The target was the Bacteriophage T5 Orf172 DNA-binding domain-containing protein from Mycena.

Target sequence: MHSLLRAALRAPPSPSDKAGTFYMYEIRPRQPNRPVRRAQAKLGRAKDPLKRKVQWFRKCRGQRQRWWCYWRVPFAAKFERLIHLHFKLRGAWLGRQPCDFCPTKHQEKYDLEACGGRAGVRAAVELYLGLLRWRILRVDM

Starting nanobody, numbered sequentially along the chain: QVQLQESGGGLVQAGGSLRLSCAASGSLSSNDVVGWYRQAPGKQREFVAISDSVIEGAAGSVKGRFTISRDNAKNTVYLQMNSLEPEDTAVYYCNVGRGFREYWGQGTQVTVSA

This is the structural model for those sequences.
Amino acid sequence: MHSLLRAALRAPPSPSDKAGTFYMYEIRPRQPNRPVRRAQAKLGRAKDPLKRKVQWFRKCRGQRQRWWCYWRVPFAAKFERLIHLHFKLRGAWLGRQPCDFCPTKHQEKYDLEACGGRAGVRAAVELYLGLLRWRILRVDM
Amino acid sequence: QVQLQESGGGLVQAGGSLRLSCAASGSLSSNDVVGWYRQAPGKQREFVAISDSVIEGAAGSVKGRFTISRDNAKNTVYLQMNSLEPEDTAVYYCNVGRGFREYWGQGTQVTVSA
Repeated sequence: MHSLLRAALRAPPSPSDKAGTFYMYEIRPRQPNRPVRRAQAKLGRAKDPLKRKVQWFRKCRGQRQRWWCYWRVPFAAKFERLIHLHFKLRGAWLGRQPCDFCPTKHQEKYDLEACGGRAGVRAAVELYLGLLRWRILRVDM
Repeated sequence: QVQLQESGGGLVQAGGSLRLSCAASGSLSSNDVVGWYRQAPGKQREFVAISDSVIEGAAGSVKGRFTISRDNAKNTVYLQMNSLEPEDTAVYYCNVGRGFREYWGQGTQVTVSA
């Protein structure tokens, strides 16, 4: 296990960390005929995943989200950091990117193939829940 | 397309060990996520273990007892199961994730008697 990953597992959550959700969705164009050059996933956290879905839909009007699931977790900031470190170590992180549809430079985008697909993301998430001894509370969408 | 075939299941007494094998057709790449899942009668399929380019490990309930490994030269994934308990009784499935595709084996039965 990579030393940064071991340290992230062992580190206590920050005092301001709280229960929330960790989610995953595939980024798709709203225009059905627009070609997709590279499948991309967004991996993030939210207090309310359905509200976050509406927020992104309104903010990034040229894209839609194919939400697959979210997990309820006791320390959402710690969990998000851990999962992002995992996929950065796999070389799947796409870096900070200007968005064609909003002023935000997104940092949460990942090459879905390099993640091992939907199945690879779910499996990695559930491994870390098990290593942390947290219940797997997944909601499929 | 990847075809997966599990083997090595069977009947074992509590405290015993089994090694499951999963043979994959074609080459497994470093970007493939390989894993094991299980399904007990009347329950949903549950995650057991994964191996990818960053980490390999088993779920919390079997952590320290089950070990996933793979041999890329043989295109084979293994699950070493130690200190087996009756609650480990299930059909065990091999899984490979590649891009948007997910491949499953047919499963192998593991039965742990008291």

Every structure and outcome here was predicted, and none was measured.

The first mutant carried Phe100Met, in CDR3. Its predicted affinity improved greatly over the starting design. Phe100 had rested against target Ala39 and Leu112, and methionine kept both while also reaching Glu113. Binder Ala59 gained contact with target Gly130. A flexible hydrophobic chain may have fitted this surface better than a rigid ring. This mutant became the reference, the best design so far and the basis for further substitutions.

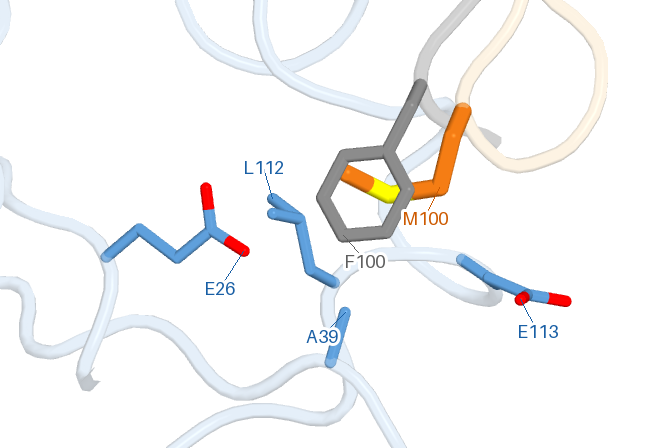
Phe100Met, with the old side chain gray, the new one orange, and target Glu26, Ala39, Leu112 and Glu113 blue. Throughout, dashed lines are the polar contacts of just the one model drawn; only those that persist from model to model count as bonds in the text.

Asp52Tyr/Val54Gln, in CDR2, was flagged as sharply down in predicted affinity. Asp52 had formed a hydrogen bond to target His86 and a salt bridge with Arg90, while Val54 lay against His86, Leu89 and Arg90. The mutant could not be placed reliably. Losing the negative charge or making position 54 polar could each have disrupted this helical patch, and neither substitution was kept.

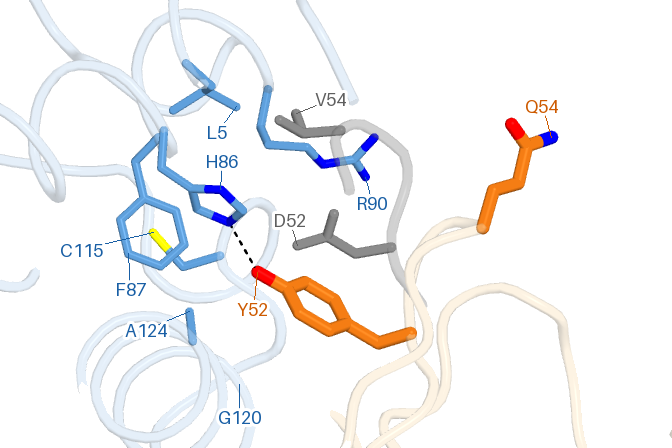
Asp52Tyr/Val54Gln, with target residues including His86, Phe87 and Arg90.

Modelling suggested that Val54Ala/Glu102Ser severely hindered recognition of the target. Alanine shortened the side chain facing target His86, Leu89 and Arg90. In CDR3, serine replaced a glutamate that had touched target Ala119 and formed a salt bridge with Arg122. No dependable complex emerged, and either loss might have been responsible. The reference stood.

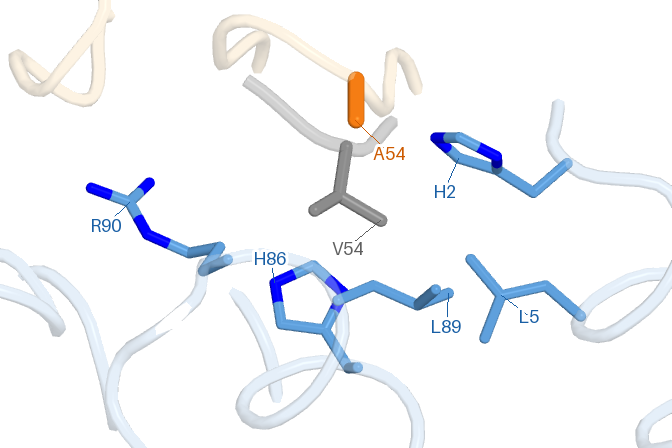
Val54Ala laid onto the earlier design's pose, near target His86, Leu89 and Arg90.

The bottom line on Ile55Leu/Val96Ala was improved predicted binding, and it became the reference. In CDR2, Leu55 kept isoleucine's contacts with target Met1, Leu127 and Tyr128 but lost His86. In CDR3, Ala96 grazed target Ala119, whereas valine had lacked a consistent partner. Binder Val33 gained target Gly116, and the backbone of binder Gly99 traded its hydrogen bond to target Gly117 for bonds to Glu113 and Arg118. Contacts with target Gly130 and Leu131 disappeared. The benefit may have come from this resettling of the interface, though neither substitution could be credited alone.

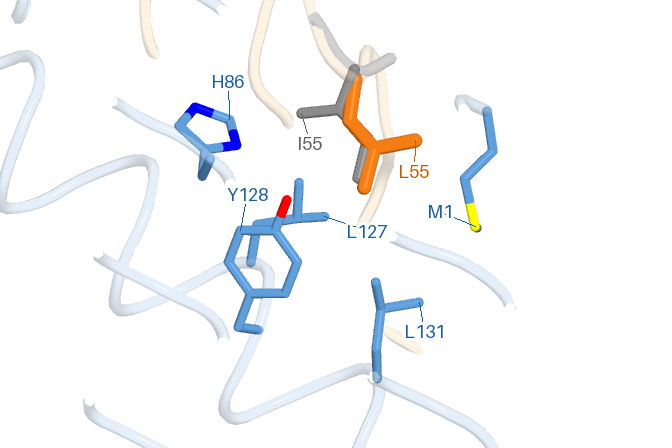
Ile55Leu, with target Met1, His86, Leu127, Tyr128 and Leu131.

The call for Ile50Ser/Met100Leu was that predicted binding was far down, and the pair was dropped. In the reference, Ile50 of CDR2 leaned on target Ala123 and Leu127, and Met100 now nestled among target Met24, Glu26, Trp68, Leu112 and Arg118. The mutant's placement was uncertain. Small, polar serine probably covered the hydrophobic helix face poorly, and branched leucine may not have matched methionine's reach.

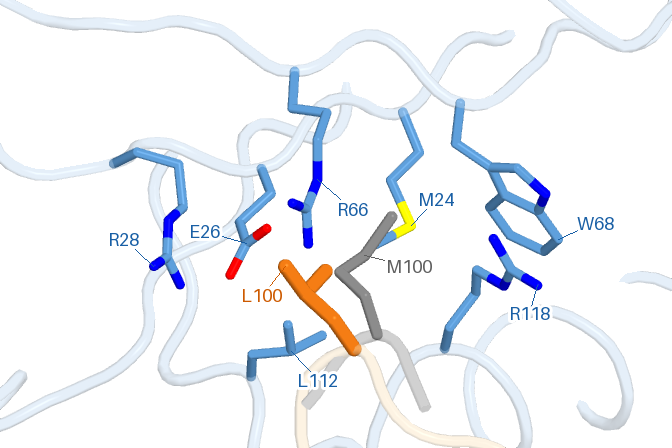
Met100Leu laid onto the earlier design's pose, near target Met24, Glu26, Trp68, Leu112 and Arg118.

With Glu102Met, computed affinity was greatly diminished versus the reference, which was retained. Glu102 had formed salt bridges with target Arg118 and Arg122 and touched Ala119. Methionine offered similar length without the charge, and no convincing bound arrangement was found. This single substitution pointed to charge pairing as the main job of position 102.

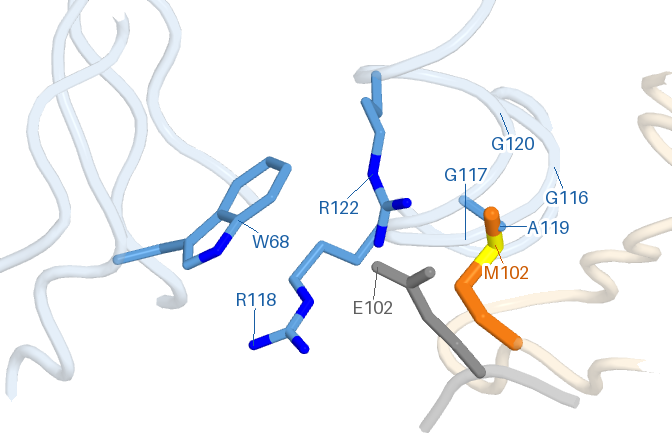
Glu102Met laid onto the earlier design's pose, near target Arg118, Ala119 and Arg122.

Leu55Arg/Met100Leu was flagged for a steep fall in predicted affinity and was set aside. Arginine put a charge where Leu55 had met the largely nonpolar target residues Met1, Leu127 and Tyr128, while leucine again replaced the methionine beside target Trp68. Burying an unpaired charge is usually costly, but without a trustworthy structure or either single mutant, the cause remained open.

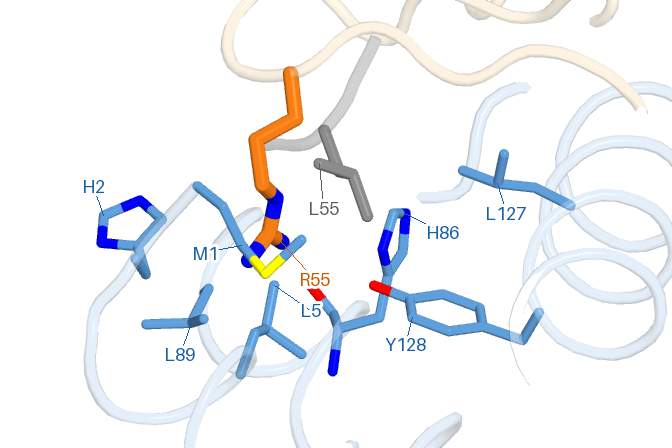
Leu55Arg laid onto the earlier design's pose, near target Met1, Leu127 and Tyr128.

The model suggested that Ser53Gly, in CDR2, strongly impaired recognition, so serine stayed. Ser53 had hydrogen-bonded to target Arg90, whereas glycine made no lasting contact. Glycine also allows more backbone conformations, so it may have loosened the loop that presented Asp52 and Val54 to the same arginine.

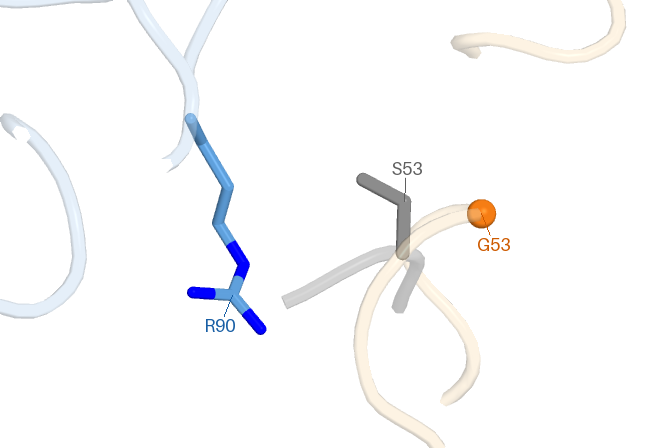
Ser53Gly, with target Arg90.

For Ile50Tyr/Gly99Asn, the upshot was much poorer predicted binding, and the reference was unchanged. The nanobody sat differently on the target. Position 50 left target Ala123 and Leu127 for Leu85, and the backbone at position 99 bonded to target Leu89 instead of Glu113 and Arg118. One or both larger side chains may have been incompatible with the previous orientation, and the new contacts apparently did not compensate.

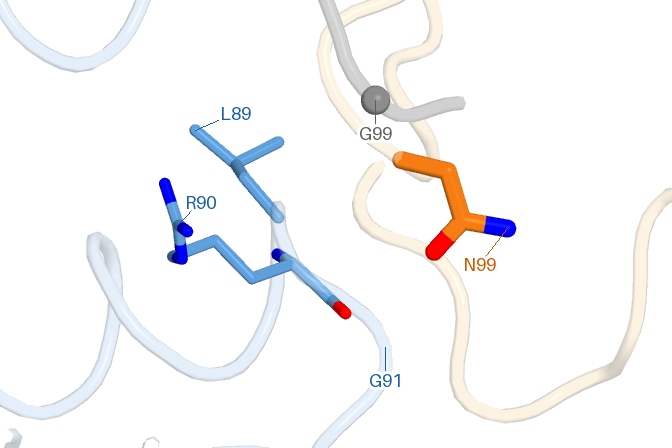
Gly99Asn, with the old binder laid onto the new pose, near target Leu89, Arg90 and Gly91.

The call for Val54Ile/Gly57Ala, both in CDR2, was that predicted binding was up, making this the new reference. Ile54 kept valine's contacts with target His86, Leu89 and Arg90. Ala57 settled against target Leu127, which glycine had only brushed, and binder Asn31 gained contact with target Glu113. Each substitution added a single carbon, plausibly tightening the existing fit, although their contributions were not separated.

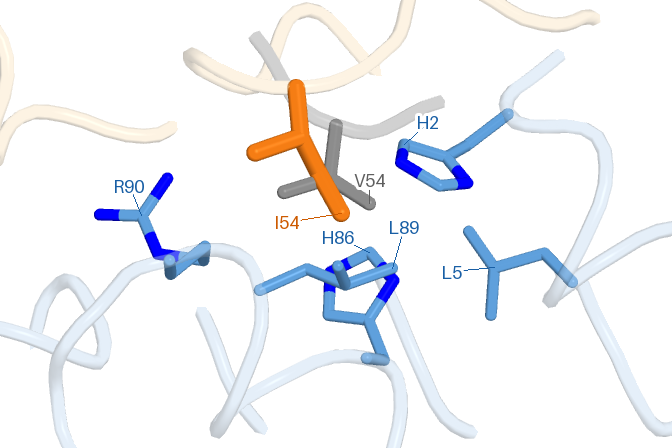
Val54Ile, with target His2, Leu5, His86, Leu89 and Arg90.

Asn31Ile/Met100Ile left predicted affinity diminished and was not kept. Asn31, in CDR1, had touched target Glu113 and bonded through its backbone to Arg90, but Ile31 held neither. Of methionine's target partners, Ile100 retained only Leu112. Binder Gly99 also exchanged its bonds to target Glu113 and Arg118 for the earlier link to Gly117. Losses in either loop could have explained the decline.

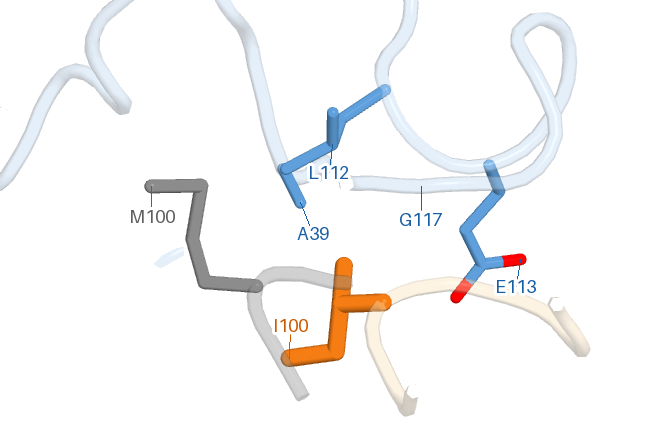
Met100Ile, with the old binder laid onto the new pose, near target Ala39, Leu112, Glu113 and Gly117.

Met100Val alone was flagged as down in computed affinity, so methionine remained. Valine touched target Leu112 but no longer reached Met24, Glu26, Trp68 or Arg118. Binder Asn31 and Gly99 lost their hold on target Glu113, and framework Tyr37 stopped packing against target Arg122. The result suggested that a short, branched side chain could not fill this site, despite being hydrophobic.

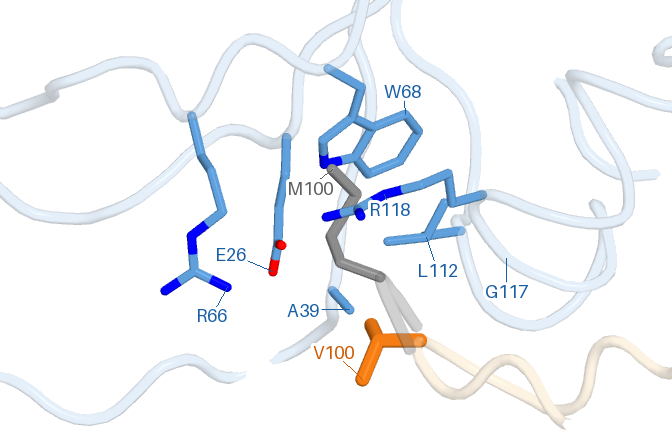
Met100Val, with target residues including Glu26, Trp68, Leu112 and Arg118.

According to the model, Gly99His, in CDR3, greatly hindered recognition, and it was discarded. Histidine touched and hydrogen-bonded to target Glu113, but glycine's backbone bonds to Glu113 and Arg118 were gone. Binder Asn31, Tyr37 and Ile50 also lost contact with target Glu113, Arg122 and Ala124, respectively. Having no side chain probably let glycine bring its backbone close, which would also fit the earlier asparagine result.

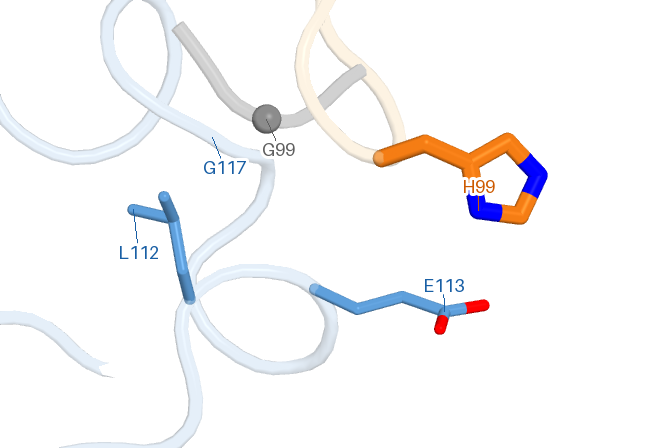
Gly99His, with target Leu112, Glu113 and Gly117.

The bottom line on Ser53Gly, now tried alongside the retained Ile54 and Ala57, was again far poorer predicted binding. Serine's hydrogen bond to target Arg90 was removed, and this time no reliable placement was found. The added bulk nearby apparently could not stand in for serine, which was kept.

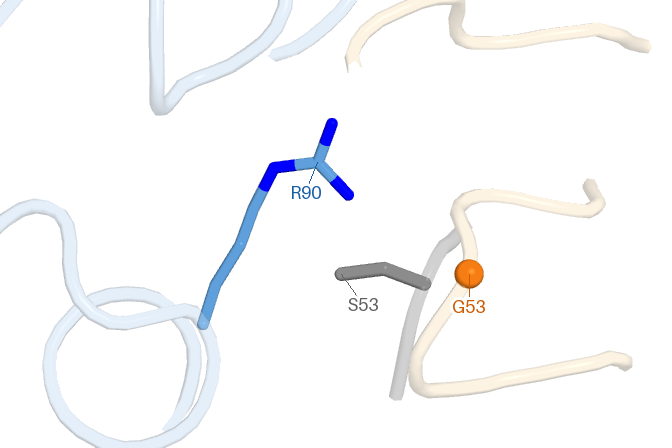
Ser53Gly, shown beside target Arg90.

For Glu56Ser/Met100Val, the call was that predicted binding was down, and the reference held. Position 56, in CDR2, had no persistent target partner before or after. Val100 again kept only target Leu112, and binder Tyr37 swapped packing for a hydrogen bond with target Arg122. The resemblance to Met100Val alone suggested that valine accounted for most of the loss.

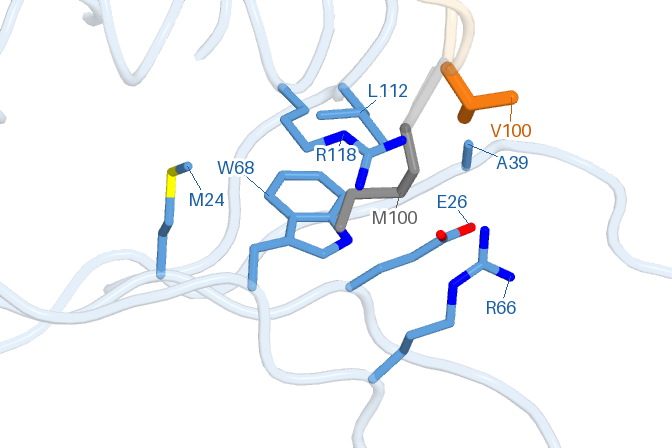
Met100Val, with target residues including Met24, Glu26, Trp68, Leu112 and Arg118.

The best design overall carried Val54Ile/Ile55Leu/Gly57Ala/Val96Ala/Phe100Met. It was predicted to bind far better than the starting nanobody, and its interface was modelled with confidence.

Final sequence: QVQLQESGGGLVQAGGSLRLSCAASGSLSSNDVVGWYRQAPGKQREFVAISDSILEAAAGSVKGRFTISRDNAKNTVYLQMNSLEPEDTAVYYCNAGRGMREYWGQGTQVTVSA

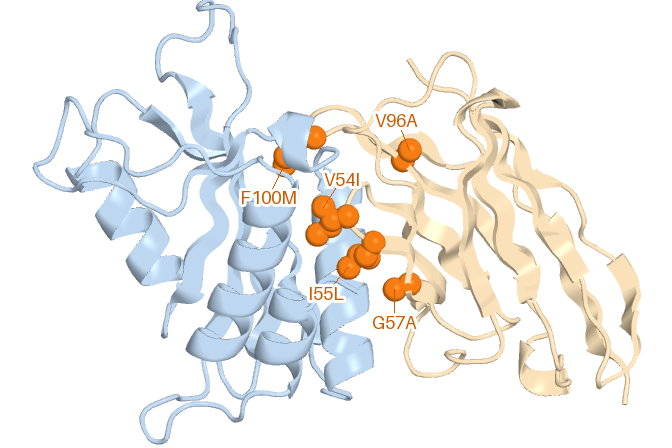
The final complex, with the target pale blue, the binder pale orange and the side chains that differ from the start as orange spheres.

In CDR3, the predictions favored a long, unbranched methionine at position 100, reaching target Met24, Glu26, Trp68, Leu112 and Arg118. They also favored glycine at 99, for backbone hydrogen bonds to target Glu113 and Arg118, and an acidic residue at 102, opposite target Arg118 and Arg122.

In CDR2, they favored polar partners for target Arg90, supplied by Asp52 and Ser53 and supported by the backbone of Asn31 in CDR1. Around these sat aliphatic side chains: Ile54 against target His86, Leu89 and Arg90, and Ile50, Leu55 and Ala57 joining framework Phe47 around target Leu127. Ile54 with Ala57, and Leu55 with Ala96, were supported only as pairs.

The clearest changes to avoid were glycine at binder position 53, histidine at 99, valine or phenylalanine at 100, and loss of the charge at 102. On the weaker evidence of paired substitutions, the predictions also disfavored replacing Asn31 or Asp52, serine or tyrosine at 50, a smaller or polar residue at 54, arginine at 55, asparagine at 99, and leucine or isoleucine at 100.